# Designing a minibinder for the ribonuclease VapC

VapC is a bacterial ribonuclease, the toxin of a toxin-antitoxin pair. The site addressed here is mostly helical, with hydrophobic patches bordered by charged side chains.

Target sequence: MPLYMLDTDTCAFVMRGPSENLRGKLLATPIDEQAISVITLAELLFGIKLSSQAKRNRPALDAFVKHLTVMEWPEEAAEHYAEIRAHLHKSGQMIGANDLLIASHARCVGAVVVTNNEREFRRVPALKVENWL

Starting binder, 94 residues: MERERLRRIVERIIERLEELLAMAEAYEEGEFPDEDEADLIEEFFELMEELAEAGGFSSEERYQMYLQVLGMFRDPEKLEEAIEEFERLAELLE

Predicted structure:
Amino acid sequence: MPLYMLDTDTCAFVMRGPSENLRGKLLATPIDEQAISVITLAELLFGIKLSSQAKRNRPALDAFVKHLTVMEWPEEAAEHYAEIRAHLHKSGQMIGANDLLIASHARCVGAVVVTNNEREFRRVPALKVENWL
Amino acid sequence: MERERLRRIVERIIERLEELLAMAEAYEEGEFPDEDEADLIEEFFELMEELAEAGGFSSEERYQMYLQVLGMFRDPEKLEEAIEEFERLAELLE
Repeated sequence: MPLYMLDTDTCAFVMRGPSENLRGKLLATPIDEQAISVITLAELLFGIKLSSQAKRNRPALDAFVKHLTVMEWPEEAAEHYAEIRAHLHKSGQMIGANDLLIASHARCVGAVVVTNNEREFRRVPALKVENWL
Repeated sequence: MERERLRRIVERIIERLEELLAMAEAYEEGEFPDEDEADLIEEFFELMEELAEAGGFSSEERYQMYLQVLGMFRDPEKLEEAIEEFERLAELLE
């Protein structure tokens, strides 16, 4: 059974009101097969801290992640990170720094990254990528 | 007793949704509700959790409940649909 790791932008779409397709995928996928990296949680919290409506938006974040698995970034992902970063640097196809951490995390644990930034995540060798939007 | 408690929680949820609906309608008309919207949203989620605890909902059921209400705030049509669903639930709990 595959594990699905939702990236930061996908989570933001969920909290603002998911599309029919995104909602359908989330409802059809068992919750124990869904996760986010702690890196994604950090980015979502940062977005709240920057928002002029932080107090309004925090309850939706809390409700969304309350029962969802938030995975710590494992030590074993460090080797994946170094390999991926070297590859992307050498090829001139670097992705965003936090996306690199998320991709390394997902590849390490064998998860599928769920993202609408398919082009960037598919630059990562051997990473499974889906778009639920 | 348990059914009556659940019904009271659902009635409180409906009241909060009606207040949020009035704010959403004011937003569409260019009025900006005061800072109470954030407090109402927080209270709504607290009541949803109370309902889930009292009803013995699994983690999966709670997740699905939350997914259905995300993004409804400031959308009068979705708020009206939610009110109708909770009104039906309240009738079943009588």

The binder's second helix faces the target from K55 to K66, while its third lies across target L26, L27, I31, F64 and H67. All structures are computed, and so is every verdict on whether a change helps, hurts or leaves binding alone. Each mutant is built on and compared with the reference, the best design so far. Swaps always name binder residues.

## D39->E

Binder D39, in helix 2, forms a salt bridge with target K55. Can a longer acid do the same job?

The mutant ranks worse. E39 has no lasting contact with the target, and binder A38 loses touch with target R56. The bridge probably depends on reach as well as charge.

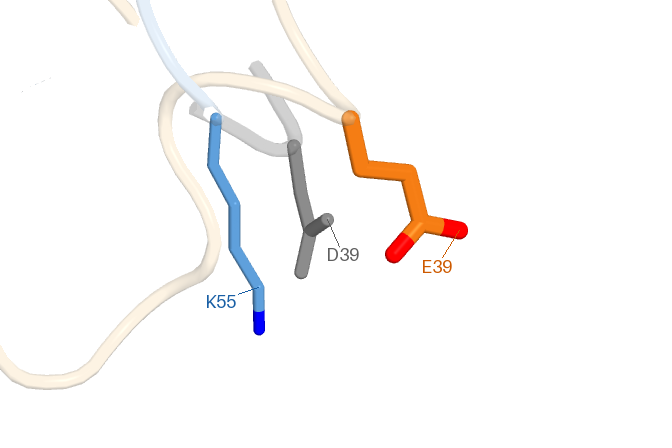
D39->E beside target K55, with the old side chain gray, the new one orange and target residues blue. Throughout, dashed lines are the polar contacts of just the one model drawn; the text follows the consensus of the predictions, so the two can differ.

## Y63->L

In helix 3, binder Y63 rests against target I31, Q34, F64 and L68 and hydrogen-bonds to Q34. Is leucine enough here?

Predicted affinity is far lower, and the binder cannot be placed reliably. Leucine lacks both the broad ring and the hydroxyl, which suggests that tyrosine anchors this patch.

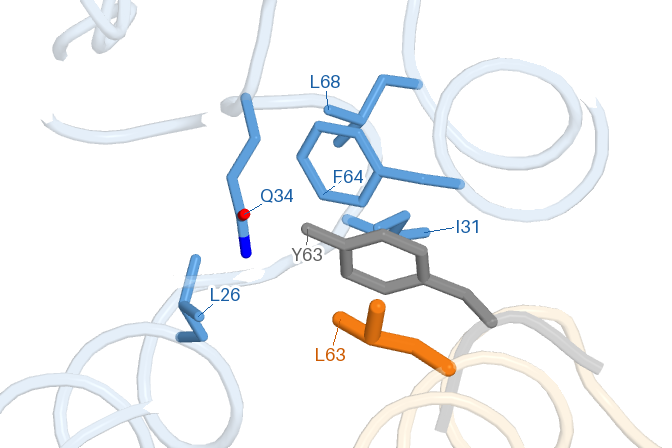
Y63->L among target L26, I31, Q34, F64 and L68.

## I41->F + E49->L

Along helix 2, binder I41 touches target P59, and binder E49 lies against target K66. What does more hydrophobic character do?

It is predicted to destabilize the complex greatly, leaving no trustworthy pose. Phenylalanine may crowd the proline, or leucine may be a poor neighbor for lysine; the pair cannot tell us which.

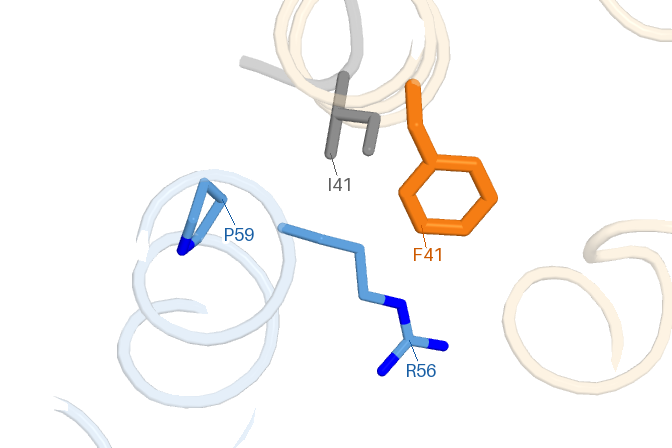
I41->F near target R56 and P59.

## E60->I + R74->Q

Binder E60, in helix 3, contacts target I31 and hydrogen-bonds to its backbone. Binder R74, in a loop, leans on target R56 despite their like charges. How does a mutant without these charges fare?

It ranks far worse, with an uncertain placement. Isoleucine cannot make the side-chain hydrogen bond, a possible cost, but glutamine may share the blame.

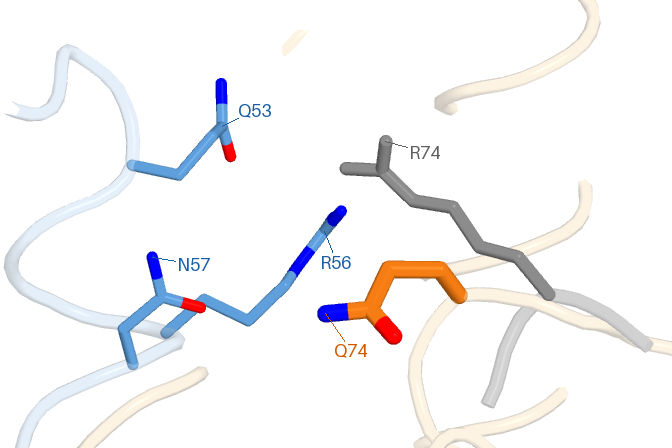
R74->Q near target Q53, R56 and N57.

## I41->L + R74->W

Binder I41 sits on target P59, and binder R74 on target R56. Do an isomer and a large ring suit these places?

The modelled interaction gets much weaker, and no dependable pose emerges. Altered branching or added bulk could be responsible, but there are no contacts to check.

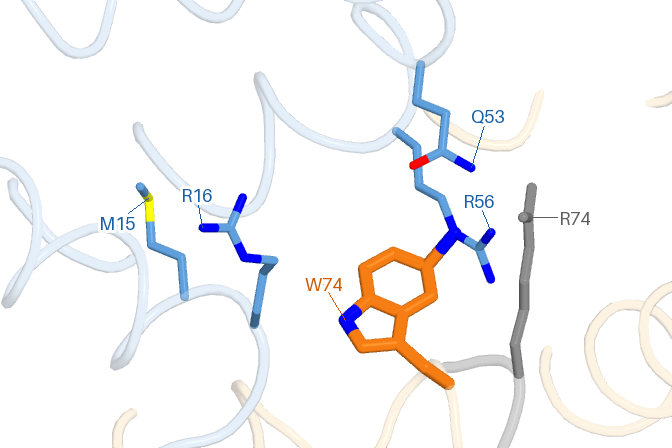
R74->W near target M15, R16, Q53 and R56.

## E49->D + R74->E

Binder E49 meets target K66, while binder R74 brings positive charge close to target R56. What follows from shortening one and reversing the other's charge?

Predicted affinity is about the same, so the reference stays. D49 forms a salt bridge with target K66, which binder Y66 now also touches and hydrogen-bonds to. E74 contacts target R56 without a bridge. Meanwhile, binder A38 loses target R56 and binder D39 loses its bridge to target K55, so gains and losses may cancel.

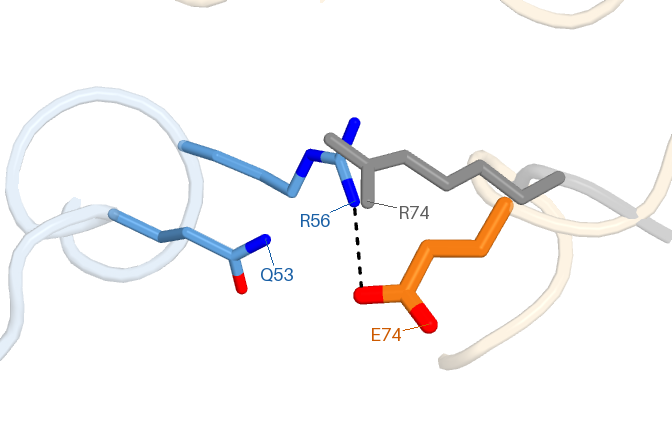
R74->E beside target Q53 and R56.

## S59->K + F73->V

Binder S59, in helix 3, only grazes target I31 and H67, and loop residue F73 brushes target R56. Do swaps at such light contacts matter?

The mutant is predicted to bind more weakly. K59 lies against target I31 and forms a salt bridge with target D32, while V73 makes no consistent contact. Losing the phenylalanine might outweigh the new bridge, though neither swap is tested alone.

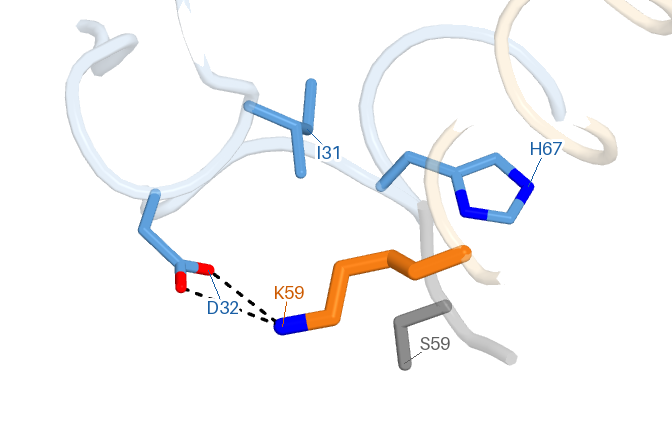
S59->K near target I31, D32 and H67.

## Y63->L + R74->K

Binder Y63 covers the target patch around I31 and Q34, and binder R74 adjoins target R56. How does leucine fare alongside a swap that conserves charge?

This mutant ranks far worse and has no reliable pose. Y63->L does that by itself, so we learn little about lysine.

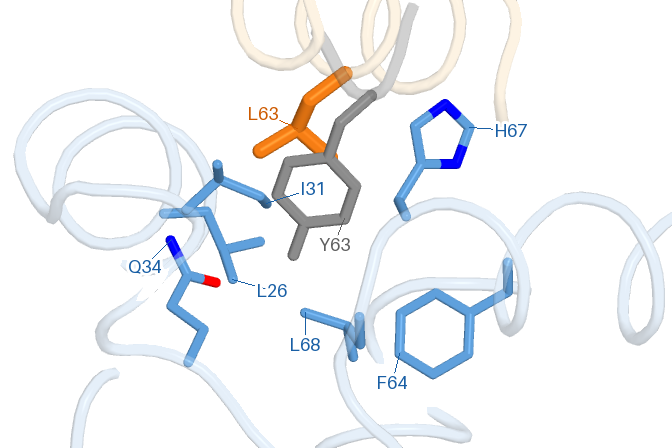
Y63->L surrounded by target L26, I31, Q34, F64, H67 and L68.

## A38->S

Binder A38, in helix 2, tucks against target K55 and R56. What does a hydroxyl change?

Predicted affinity drops. S38 only skims those residues, and binder D39 loses its bridge to target K55, although binder E49 gains one to target K66. Alanine probably fits better against the hydrocarbon stems of the two basic side chains.

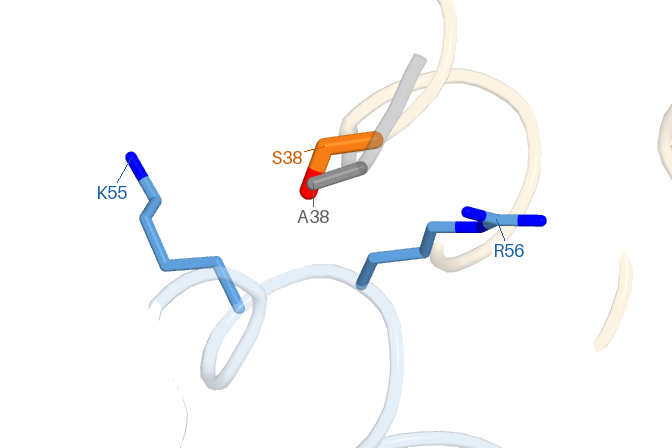
A38->S beside target K55 and R56.

## L67->I

Binder L67, in helix 3, nestles among target L26, L27 and F64, and its backbone hydrogen-bonds to target R23. Does branching matter here?

The ranking is essentially unchanged, and the reference keeps leucine. I67 preserves these contacts, and binder Q68 adds a backbone hydrogen bond to target R23. This hydrophobic patch seems to accept either shape.

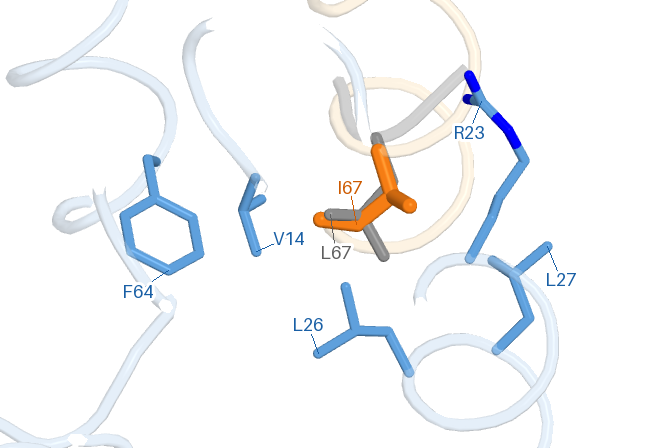
L67->I among target V14, R23, L26, L27 and F64.

## Y66->F

Binder Y66, in helix 3, lies on target A63 and H67. What happens without its hydroxyl?

The swap is predicted to stabilize the complex, and this mutant becomes the reference. F66 keeps both neighbors and adds target F64, so a nonpolar ring probably settles better into this surface. Elsewhere, binder E49 gains a salt bridge with target K66, and binder A38 loses target R56.

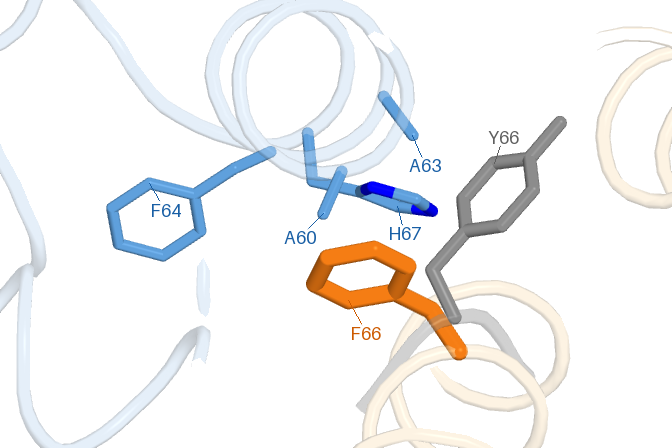
Y66->F near target A60, A63, F64 and H67.

## Y63->R + L70->A

Binder Y63 now contacts target L26, I31, Q34, H67 and L68, still hydrogen-bonding to Q34. Further along helix 3, binder L70 touches target V14 and P18. Can arginine and alanine stand in?

The modelled interaction weakens. R63 keeps only target I31 and the hydrogen bond to Q34, and A70 hardly reaches the target. Binder F66 also loses target H67, and binder E49 loses its salt bridge. Reduced hydrophobic contact at either swapped position is a plausible cause.

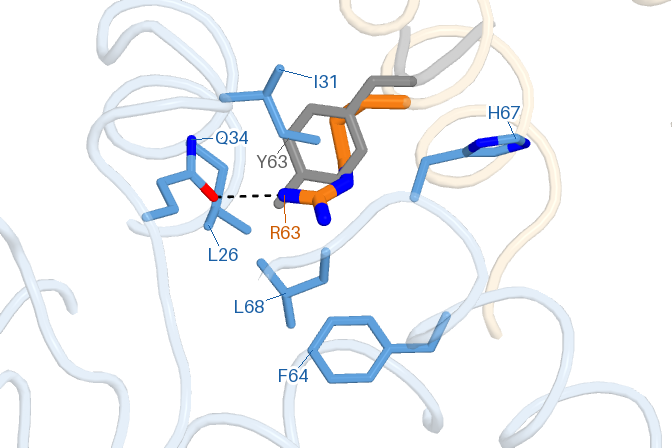
Y63->R among target L26, I31, Q34, F64, H67 and L68.

## F66->H + L70->I

Binder F66 spans target A63, F64 and H67, and binder L70 meets target V14 and P18. What do a polar ring and different branching bring?

The mutant is predicted to bind much more weakly. H66 retains only target A63, while I70 contacts target V14, M15 and F64. Binder Y63 trades target H67 for F64. The reduced ring contact makes histidine a suspect, though isoleucine is not cleared.

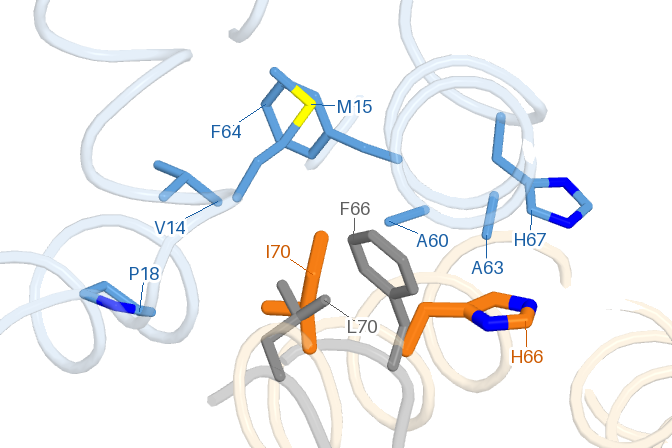
F66->H + L70->I near target V14, M15, P18, A60, A63, F64 and H67.

## I41->E

Binder I41 rests on target P59, close to a basic stretch of the target. Does an acid belong here?

The mutant ranks worse. E41 still touches the proline but gains no salt bridge, so it may be shielding a charge from water with nothing in return.

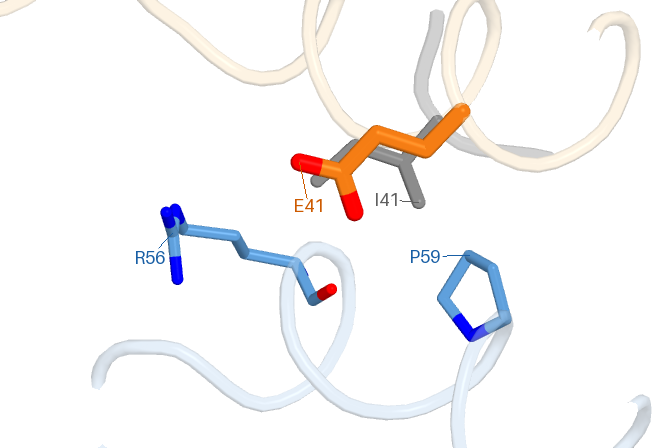
I41->E near target R56 and P59.

## S59->K + R62->H

In the current reference, binder S59 has no stable target contact, and its helix 3 neighbor R62 just brushes target H67. How does lysine fare with this partner swap?

Predicted affinity is higher, and both swaps enter the reference. K59 forms a salt bridge with target D32, and H62 settles against target H67. Either may help: the same bridge appears in the lower-ranking S59->K + F73->V, so it guarantees nothing.

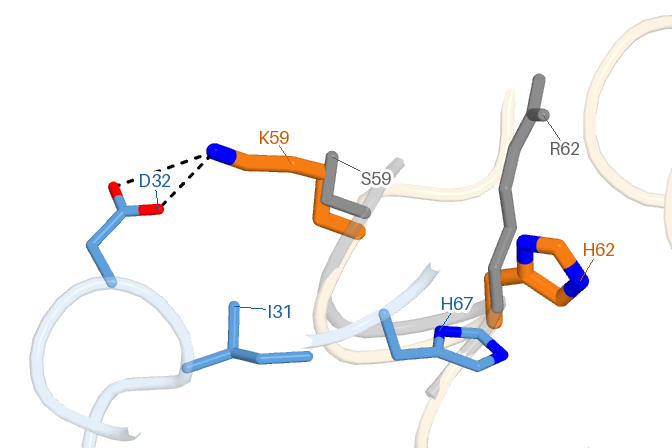
S59->K + R62->H near target I31, D32 and H67.

## F32->P + L70->V

Binder F32 sits in a loop without sustained target contact, while binder L70 touches target V14 and P18. What do proline and a smaller hydrophobic side chain do?

The mutant ranks better, and both swaps are kept. V70 moves its contact to target M15, while P32 makes no lasting contact. Valine may fit more comfortably, or proline may stiffen the loop, but the contacts do not settle the matter.

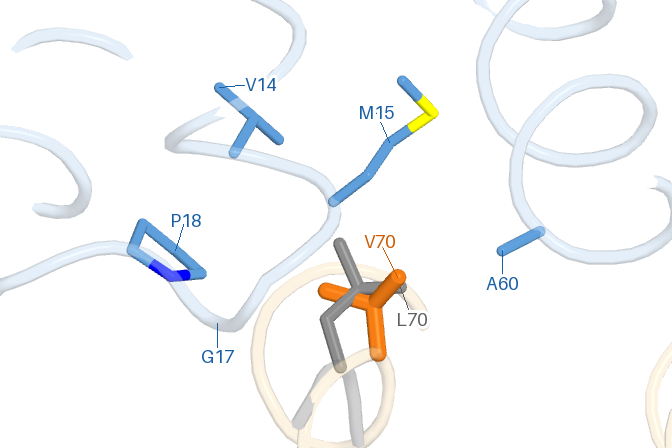
L70->V near target V14, M15, G17, P18 and A60.

## The resulting design

The best design carries F32->P + S59->K + R62->H + Y66->F + L70->V. It ranks far better than the start, and its interface is predicted with confidence.

Final sequence: MERERLRRIVERIIERLEELLAMAEAYEEGEPPDEDEADLIEEFFELMEELAEAGGFSKEEHYQMFLQVVGMFRDPEKLEEAIEEFERLAELLE

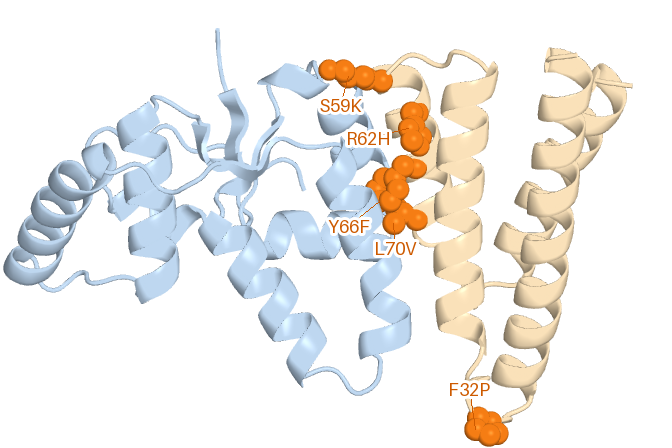
The whole final complex, with the target pale blue, the binder pale orange and side chains that differ from the start as orange spheres.

## What VapC wants from a binder

The predictions favor a hydrophobic face on binder helix 3. It needs tyrosine at 63 to cover the patch around target I31 and hydrogen-bond to Q34, phenylalanine at 66 over target A63, F64 and H67, and leucine or isoleucine at 67 against target L26 and L27. Valine at 70, beside target M15, is supported only together with binder P32.

On helix 2, they favor alanine at 38 and isoleucine at 41, next to the untested binder F45 on target P59, A60 and A63. Around the rim, binder E37, E49 and K59 pair with target R56, K66 and D32, respectively, and binder H62 lies against target H67.

The single swaps to avoid are Y63->L, I41->E, A38->S and D39->E. Histidine at binder 66, alanine or isoleucine at 70, and most replacements of R74 fare poorly only in combinations, so their own effects remain uncertain.